# A nanobody against a helical site on a plant protein

A helical surface that mixes leucines with histidines and glutamates poses a double problem: a binder must cover the hydrocarbon while leaving the polar groups a partner or access to water. Here that surface belongs to an argininosuccinate lyase C-terminal domain-containing protein from Pentapetalae, and the binder is a nanobody.

Target sequence: MGDHNSSQASYIHLVHHLIEECIVLNMGKEECMDALFKHANIKPIITSTVWKELEKENKEFFEAYERRREEIATEKETARIIQDLLSRTTI

Starting nanobody: QVQLVESGGGLVQAGGSLRLSCAASGYTFSIVYMGWYRQAPGKERELVAGIITRDDATYYADSVKGRFTISRDNAKNTVYLQMNSLKPEDTAVYYCAAITRRPGLYSYWGQGTQVTVSS

Folding the sequences together gives this model.
């Protein structure tokens, strides 16, 4: 019934690998959809579908991943504010 | 920062074979994916075959499966596309692409090489 060696199965596998590379770069789902479309000509709906399946299979990982991304974004904003303050002259 | 040099295109009769090469140079250790794409006049560019550098997992479009083979030489960061049983509908400009992970996700494209298959 299912053909494990079908072009659809191998395409999903390729997309899965590329999503893993995006995750290493701390990218969210929408960033990943945009990047894989731009860089590999992968339709965003395909990336979104594979991403959702990964979330279902790895709920704890993706919950922690999104929390970490939120923490990093907050840290970057705080650092930017501090850098702006430090660059000002009080004279 | 990555340069791709393609070779091997040309004119061939239907049923014939060609081998395309794409040599990557420069900052190549961060390449995570290489692929062959093609674009015929008036058509959208399409992915023909791709390879993931981590485990050499491959993908082929249905139109070329069983006829084309993508392979990679790890030592030289070179990707090949062996094209057998060529058909007139394979006529297109073929592009090599690479995706790097460092310093961020970037793509690099070759200049394209013309493949023309005559009846």
């Amino acid at each position: 019934m299912g053909d494990h060696n079908s072009s659809q199965a191998s395409y999903i596998h390729l997309v899965h690998h590329l999503i893993e590379e995006c995750i290493v770069l701390n990218m969210g789902k929408e960033e990943c959809m945009d990047a894989l479309f731009k860089h590999a000509n992968i339709k965003p709906i395909i990336t979104s579908t594979v991403w959702k399946e990964l979330e279902k299979e790895n709920k704890e990982f993706f919950e922690a991943y999104e929390r970490r991304r939120e923490e990093i974004a907050t840290e970057k904003e705080t650092a930017r504010i501090i850098q702006d303050l430090l660059s000002r002259t009080t004279i | 920062q990555v340069q791709l040099v393609e070779s091997g295109g040309g004119l061939v009769q239907a049923g014939g074979s060609l081998r395309l090469s794409c040599a990557a140079s420069g900052y190549t250790f961060s390449i995570v994916y290489m692929g062959w794409y093609r674009q015929a006049p008036g058509k959208e560019r399409e992915l023909v075959a791709g390879i993931i550098t981590r485990d050499d997992a491959t993908y082929y479009a249905d139109s070329v499966k069983g006829r084309f083979t993508i392979s990679r030489d790890n030592a030289k960061n070179t990707v090949y596309l062996q094209m057998n049983s060529l058909k007139p509908e394979d006529t297109a400009v073929y592009y090599c692409a690479a995706i790097t992970r460092r310093p961020g996700l970037y793509s690099y494209w070759g200049q394209g090489t013309q493949v023309t298959v005559s009846s």

All structures and binding outcomes here are predicted rather than measured. Numbering runs sequentially along each chain, not by an antibody scheme. Each variant is made from, and compared with, the parent sequence, meaning the best design so far.

## Val32→His

Val32, in the binder's CDR1, rests against target Glu21. The predicted interaction between the target and the Val32→His variant suffers badly. No reliable binding mode emerges, perhaps because the larger, polar imidazole cannot fit where valine does. Valine stays.

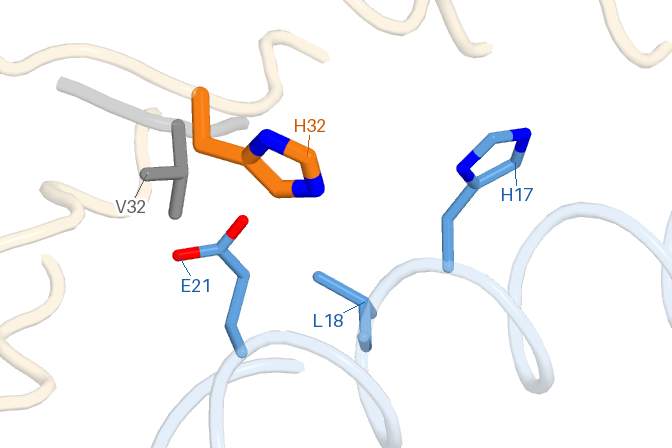
Val32→His near target His17, Leu18 and Glu21, with the old side chain gray, the new one orange and target residues blue. These views use one predicted model apiece and draw its polar contacts as dashes; the discussion ignores those that don't recur across predictions.

## Tyr106→Ser

Tyr106 in CDR3 only grazes target His39. The Tyr106→Ser variant is predicted to perform on par with the parent sequence and is not kept. Serine is just as peripheral, suggesting that the ring contributes little.

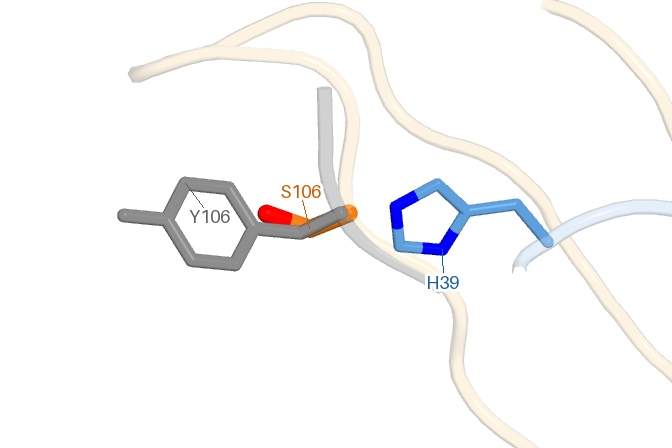
Tyr106→Ser beside target His39.

## Tyr59→Val

Tyr59 in CDR2 lies across target Ser7, Ser10, Tyr11 and Leu14. Introducing Tyr59→Val is expected to raise binding, and the change is carried forward. Valine reaches only Ser10 and Tyr11, but binder Arg54 now packs against target His17, and binder Asp55 hydrogen-bonds to target His13. The smaller residue may let CDR2 settle differently in this background.

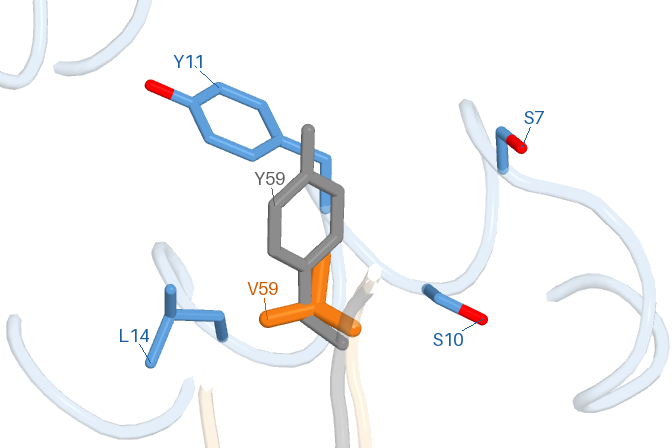
Tyr59→Val with target Ser7, Ser10, Tyr11 and Leu14.

## Gly104→Glu

Gly104 in CDR3 brushes target Leu25. Once Gly104→Glu is introduced, the nanobody becomes a weaker binder in the model, so glycine remains. Glutamate also makes only glancing contact with Leu25, and the contacts do not explain the loss.

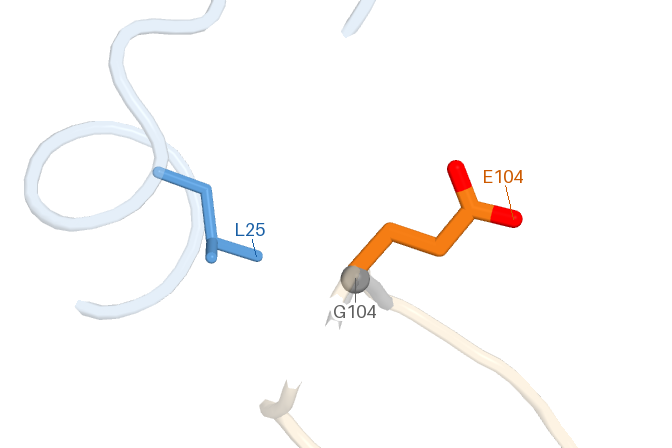
Gly104→Glu beside target Leu25.

## Ser107→Ala

Ser107 in CDR3 sits against target His39 and hydrogen-bonds to it through both backbone and side chain. Modelled in complex with the target, the Ser107→Ala variant is seemingly a weaker binder. Alanine preserves the packing and the backbone bond, which points to the missing hydroxyl bond as the cost. Serine is retained.

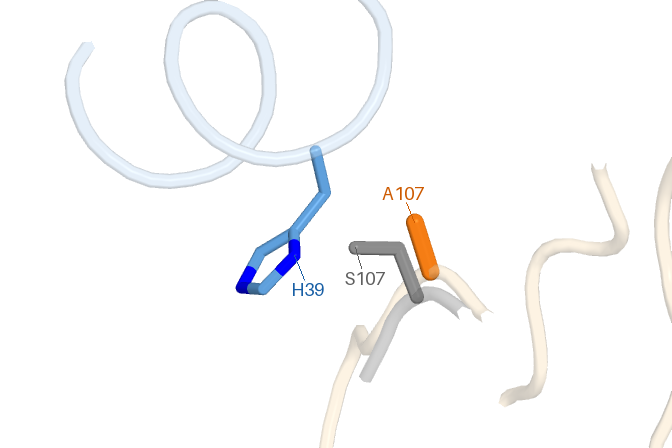
Ser107→Ala with target His39.

## Leu105→Val

Leu105 in CDR3 contacts target Leu25 and His39, and its backbone hydrogen-bonds to that histidine. The Leu105→Val form is predicted to perform far worse than the parent sequence and is dropped. The complex has no convincing arrangement. Valine is shorter and branches next to the backbone, so it may both fall short of the target and distort the loop.

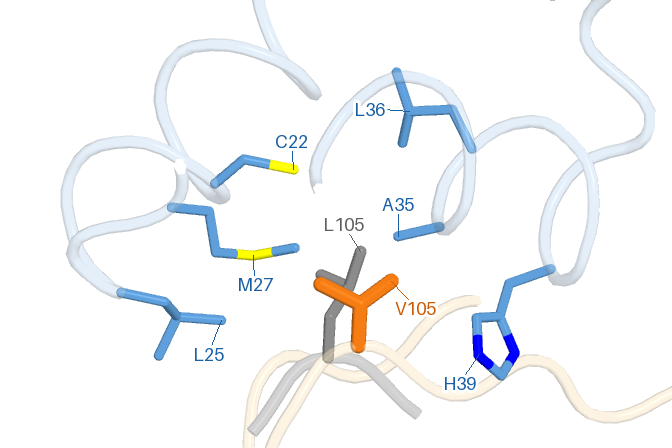
Leu105→Val among target Cys22, Leu25, Met27, Ala35, Leu36 and His39.

## Ile99→Asn

Ile99 in CDR3 packs against target His39 and Ala40. The computed interaction suffers severely with Ile99→Asn, and isoleucine stays. The variant cannot be placed with confidence. An amide is costly to remove from water without hydrogen-bond partners, so it probably substitutes poorly for hydrocarbon here.

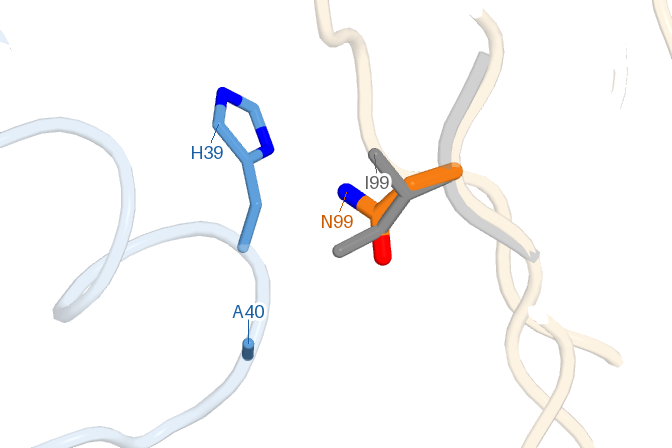
Ile99→Asn laid onto the earlier design's pose, with target His39 and Ala40.

## Pro103→Asp

Pro103 in CDR3 has no consistent contact with the target. The Pro103→Asp variant is predicted to outperform the parent sequence and takes its place. Aspartate merely skims target Leu25, while binder Arg101 gains packing against target Val24. With no new salt bridge, the benefit may come from freeing the loop of proline's constraint.

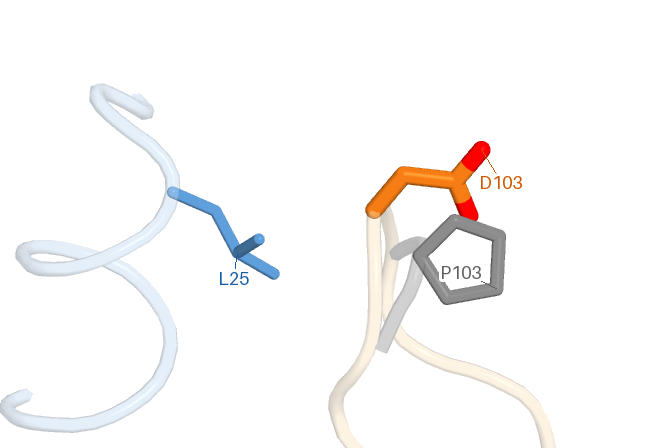
Pro103→Asp near target Leu25.

## Ala57→Pro

Ala57 in CDR2 lightly touches target His13. Introducing Ala57→Pro is expected to lower binding sharply, and the change is discarded. No dependable complex is found. Proline removes a backbone NH and restricts rotation, which could disturb the loop carrying binder Ile52, Arg54 and Asp55.

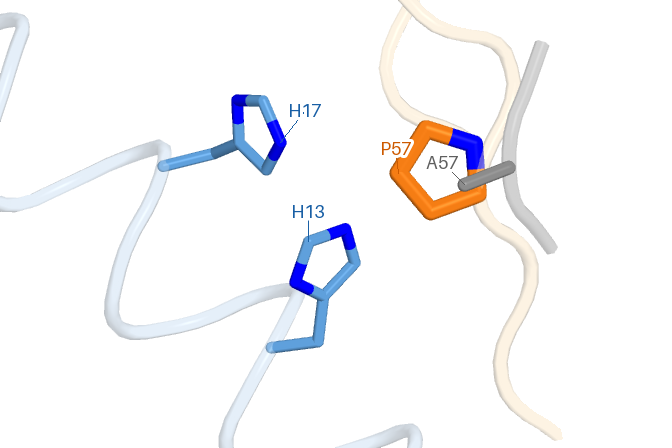
Ala57→Pro with target His13 and His17.

## Ile52→Tyr

Ile52 in CDR2 lies against target Leu14 and His17. Once Ile52→Tyr is introduced, the nanobody becomes a much weaker predicted binder, so isoleucine remains. Its position on the target is now uncertain, plausibly because a rigid phenol ring needs more room than this helix face allows.

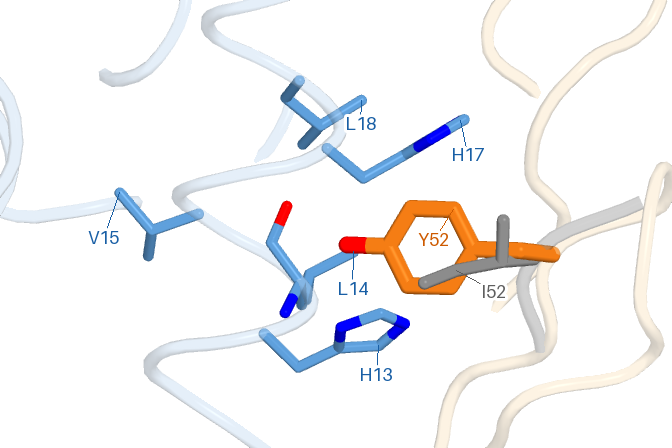
Ile52→Tyr laid onto the earlier design's pose, with target His13, Leu14, Val15, His17 and Leu18.

## Ile99→Phe

In the current parent sequence, binder Ile99 touches target Leu18, His39 and Ala40. Modelled with the target, the Ile99→Phe variant appears to be a far weaker binder and is set aside. It has no well-defined docking. Taken with the asparagine result, this suggests that the position needs a particular size and shape as well as hydrophobicity.

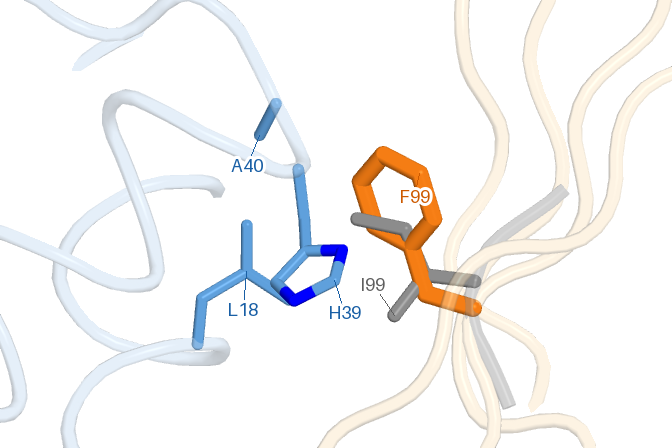
Ile99→Phe with target Leu18, His39 and Ala40.

## Gly104→Tyr

Binder Gly104 still makes only marginal contact with target Leu25. The Gly104→Tyr form performs far worse than the parent sequence in the prediction, and glycine stays. There is no trustworthy interface to inspect, but the bulky ring may interfere with the seating of neighbouring binder Leu105.

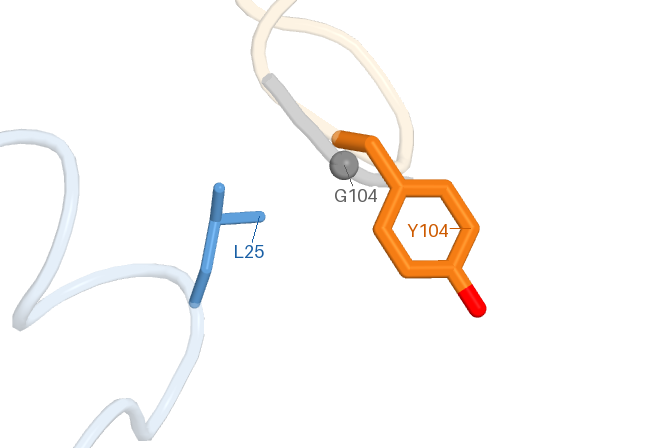
Gly104→Tyr beside target Leu25.

## Tyr33→Phe

Tyr33 in CDR1 leans on target Leu14. The predicted interaction benefits from Tyr33→Phe, which joins Val59 and Asp103 in the parent sequence. Phenylalanine keeps the Leu14 contact, and a ring without a hydroxyl is probably cheaper to bury beside leucine. CDR3 contacts also shift: Leu105 takes over packing against target His39 from Ile99 and loses target Leu25.

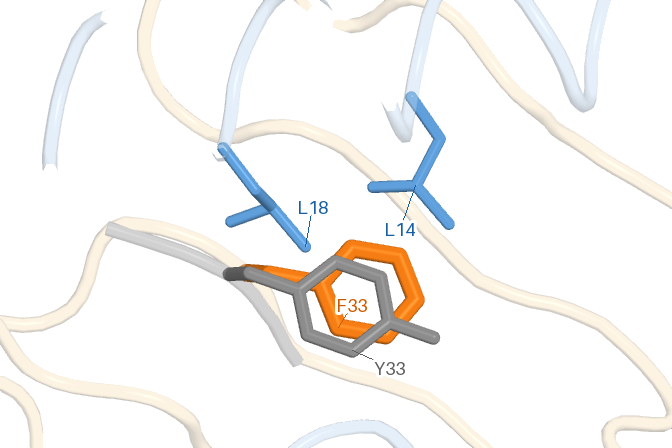
Tyr33→Phe with target Leu14 and Leu18.

## Ile52→Leu

Binder Ile52 now contacts target His13, Leu14 and His17. The Ile52→Leu variant is computed to perform about as well as the parent sequence and is not adopted. Leucine loses His13 but holds Leu14 and His17. Unlike tyrosine, it conserves volume and aliphatic character, which seem to matter more here than branching.

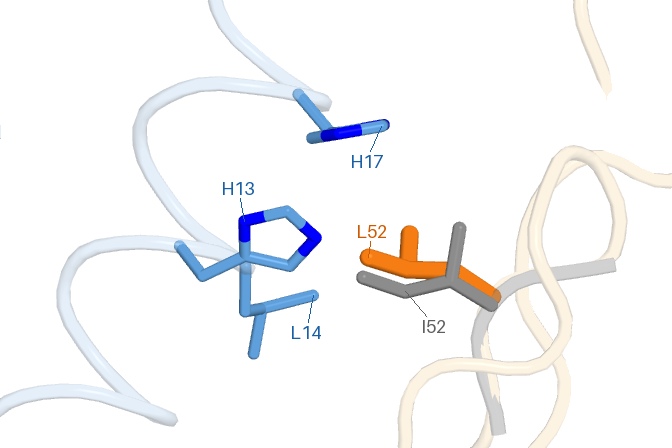
Ile52→Leu with target His13, Leu14 and His17.

## Gly104→Glu alongside Asp103 and Phe33

Binder Gly104, now following an aspartate, remains at the fringe of target Leu25. Introducing Gly104→Glu here is expected to leave binding essentially intact, and the parent sequence stands. Glutamate again scarcely meets Leu25. Its earlier penalty may have depended on Pro103, although position 33 has also changed since then.

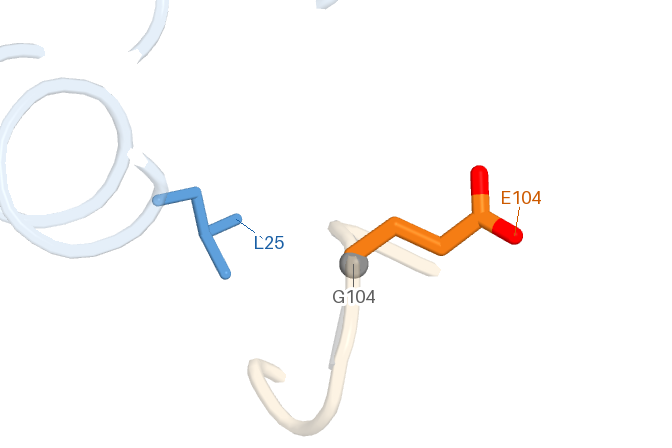
Gly104→Glu near target Leu25.

## Val59→Tyr

Binder Val59 sits on target Ser10 and Tyr11, and this change restores the starting residue. With Val59→Tyr, the modelled nanobody becomes neither a tighter nor a weaker binder, so valine stays. Tyrosine touches the same residues, without its original reach to Ser7 and Leu14. Valine's earlier advantage therefore seems to depend on the surrounding sequence.

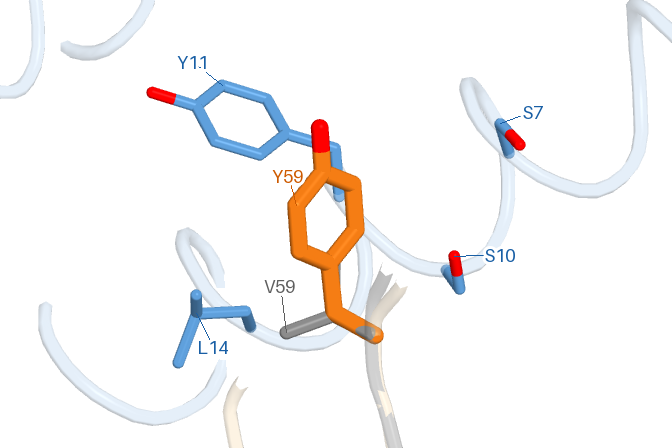
Val59→Tyr with target Ser7, Ser10, Tyr11 and Leu14.

## Arg54→Thr

Arg54 in CDR2 lies against target His17 and forms a salt bridge with target Glu20. The Arg54→Thr form is predicted to perform worse than the parent sequence and is not kept. Threonine retains the His17 packing and adds a hydrogen bond to it, which apparently does not repay the lost charge pair.

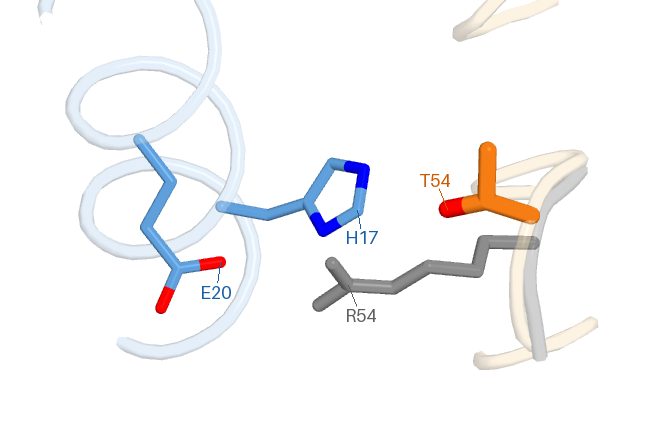
Arg54→Thr with target His17 and Glu20.

## Tyr33→Phe, Tyr59→Val and Pro103→Asp together

The best design carries these three changes. It is predicted to bind far better than the starting nanobody, with a confidently modelled interface.

Final nanobody: QVQLVESGGGLVQAGGSLRLSCAASGYTFSIVFMGWYRQAPGKERELVAGIITRDDATVYADSVKGRFTISRDNAKNTVYLQMNSLKPEDTAVYYCAAITRRDGLYSYWGQGTQVTVSS

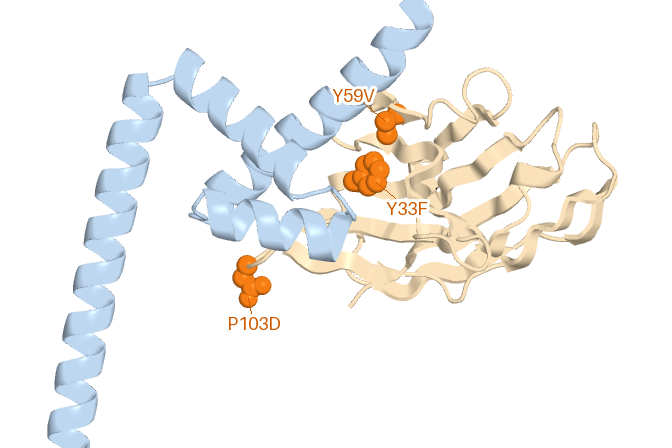
The whole final complex, with the target pale blue, the binder pale orange and the side chains that differ from the start as orange spheres.

Along the target helix from His13 to Glu21, the predictions favor closely fitted hydrophobic residues bordered by polar partners. On the binder, that means valine over histidine at 32, phenylalanine over tyrosine at 33, isoleucine or leucine at 52, and arginine at 54 to pair with target Glu20.

Around target His39 and Ala40, they favor the aliphatic shapes of binder Ile99 and Leu105, together with the hydroxyl of Ser107. Binder Arg101 pairs with target Glu21, and framework residues such as Tyr37 and Leu47 extend the interface, though no variant tests them.

There is more latitude at binder position 106 and, in the final background, at 59, while aspartate is preferred to proline at 103. The predictions argue against aromatic bulk at 52, 99 or 104, a polar amide at 99, the shorter valine at 105, and proline at 57. Even residues that hardly reach the target deserve care, probably because they shape the loops that do.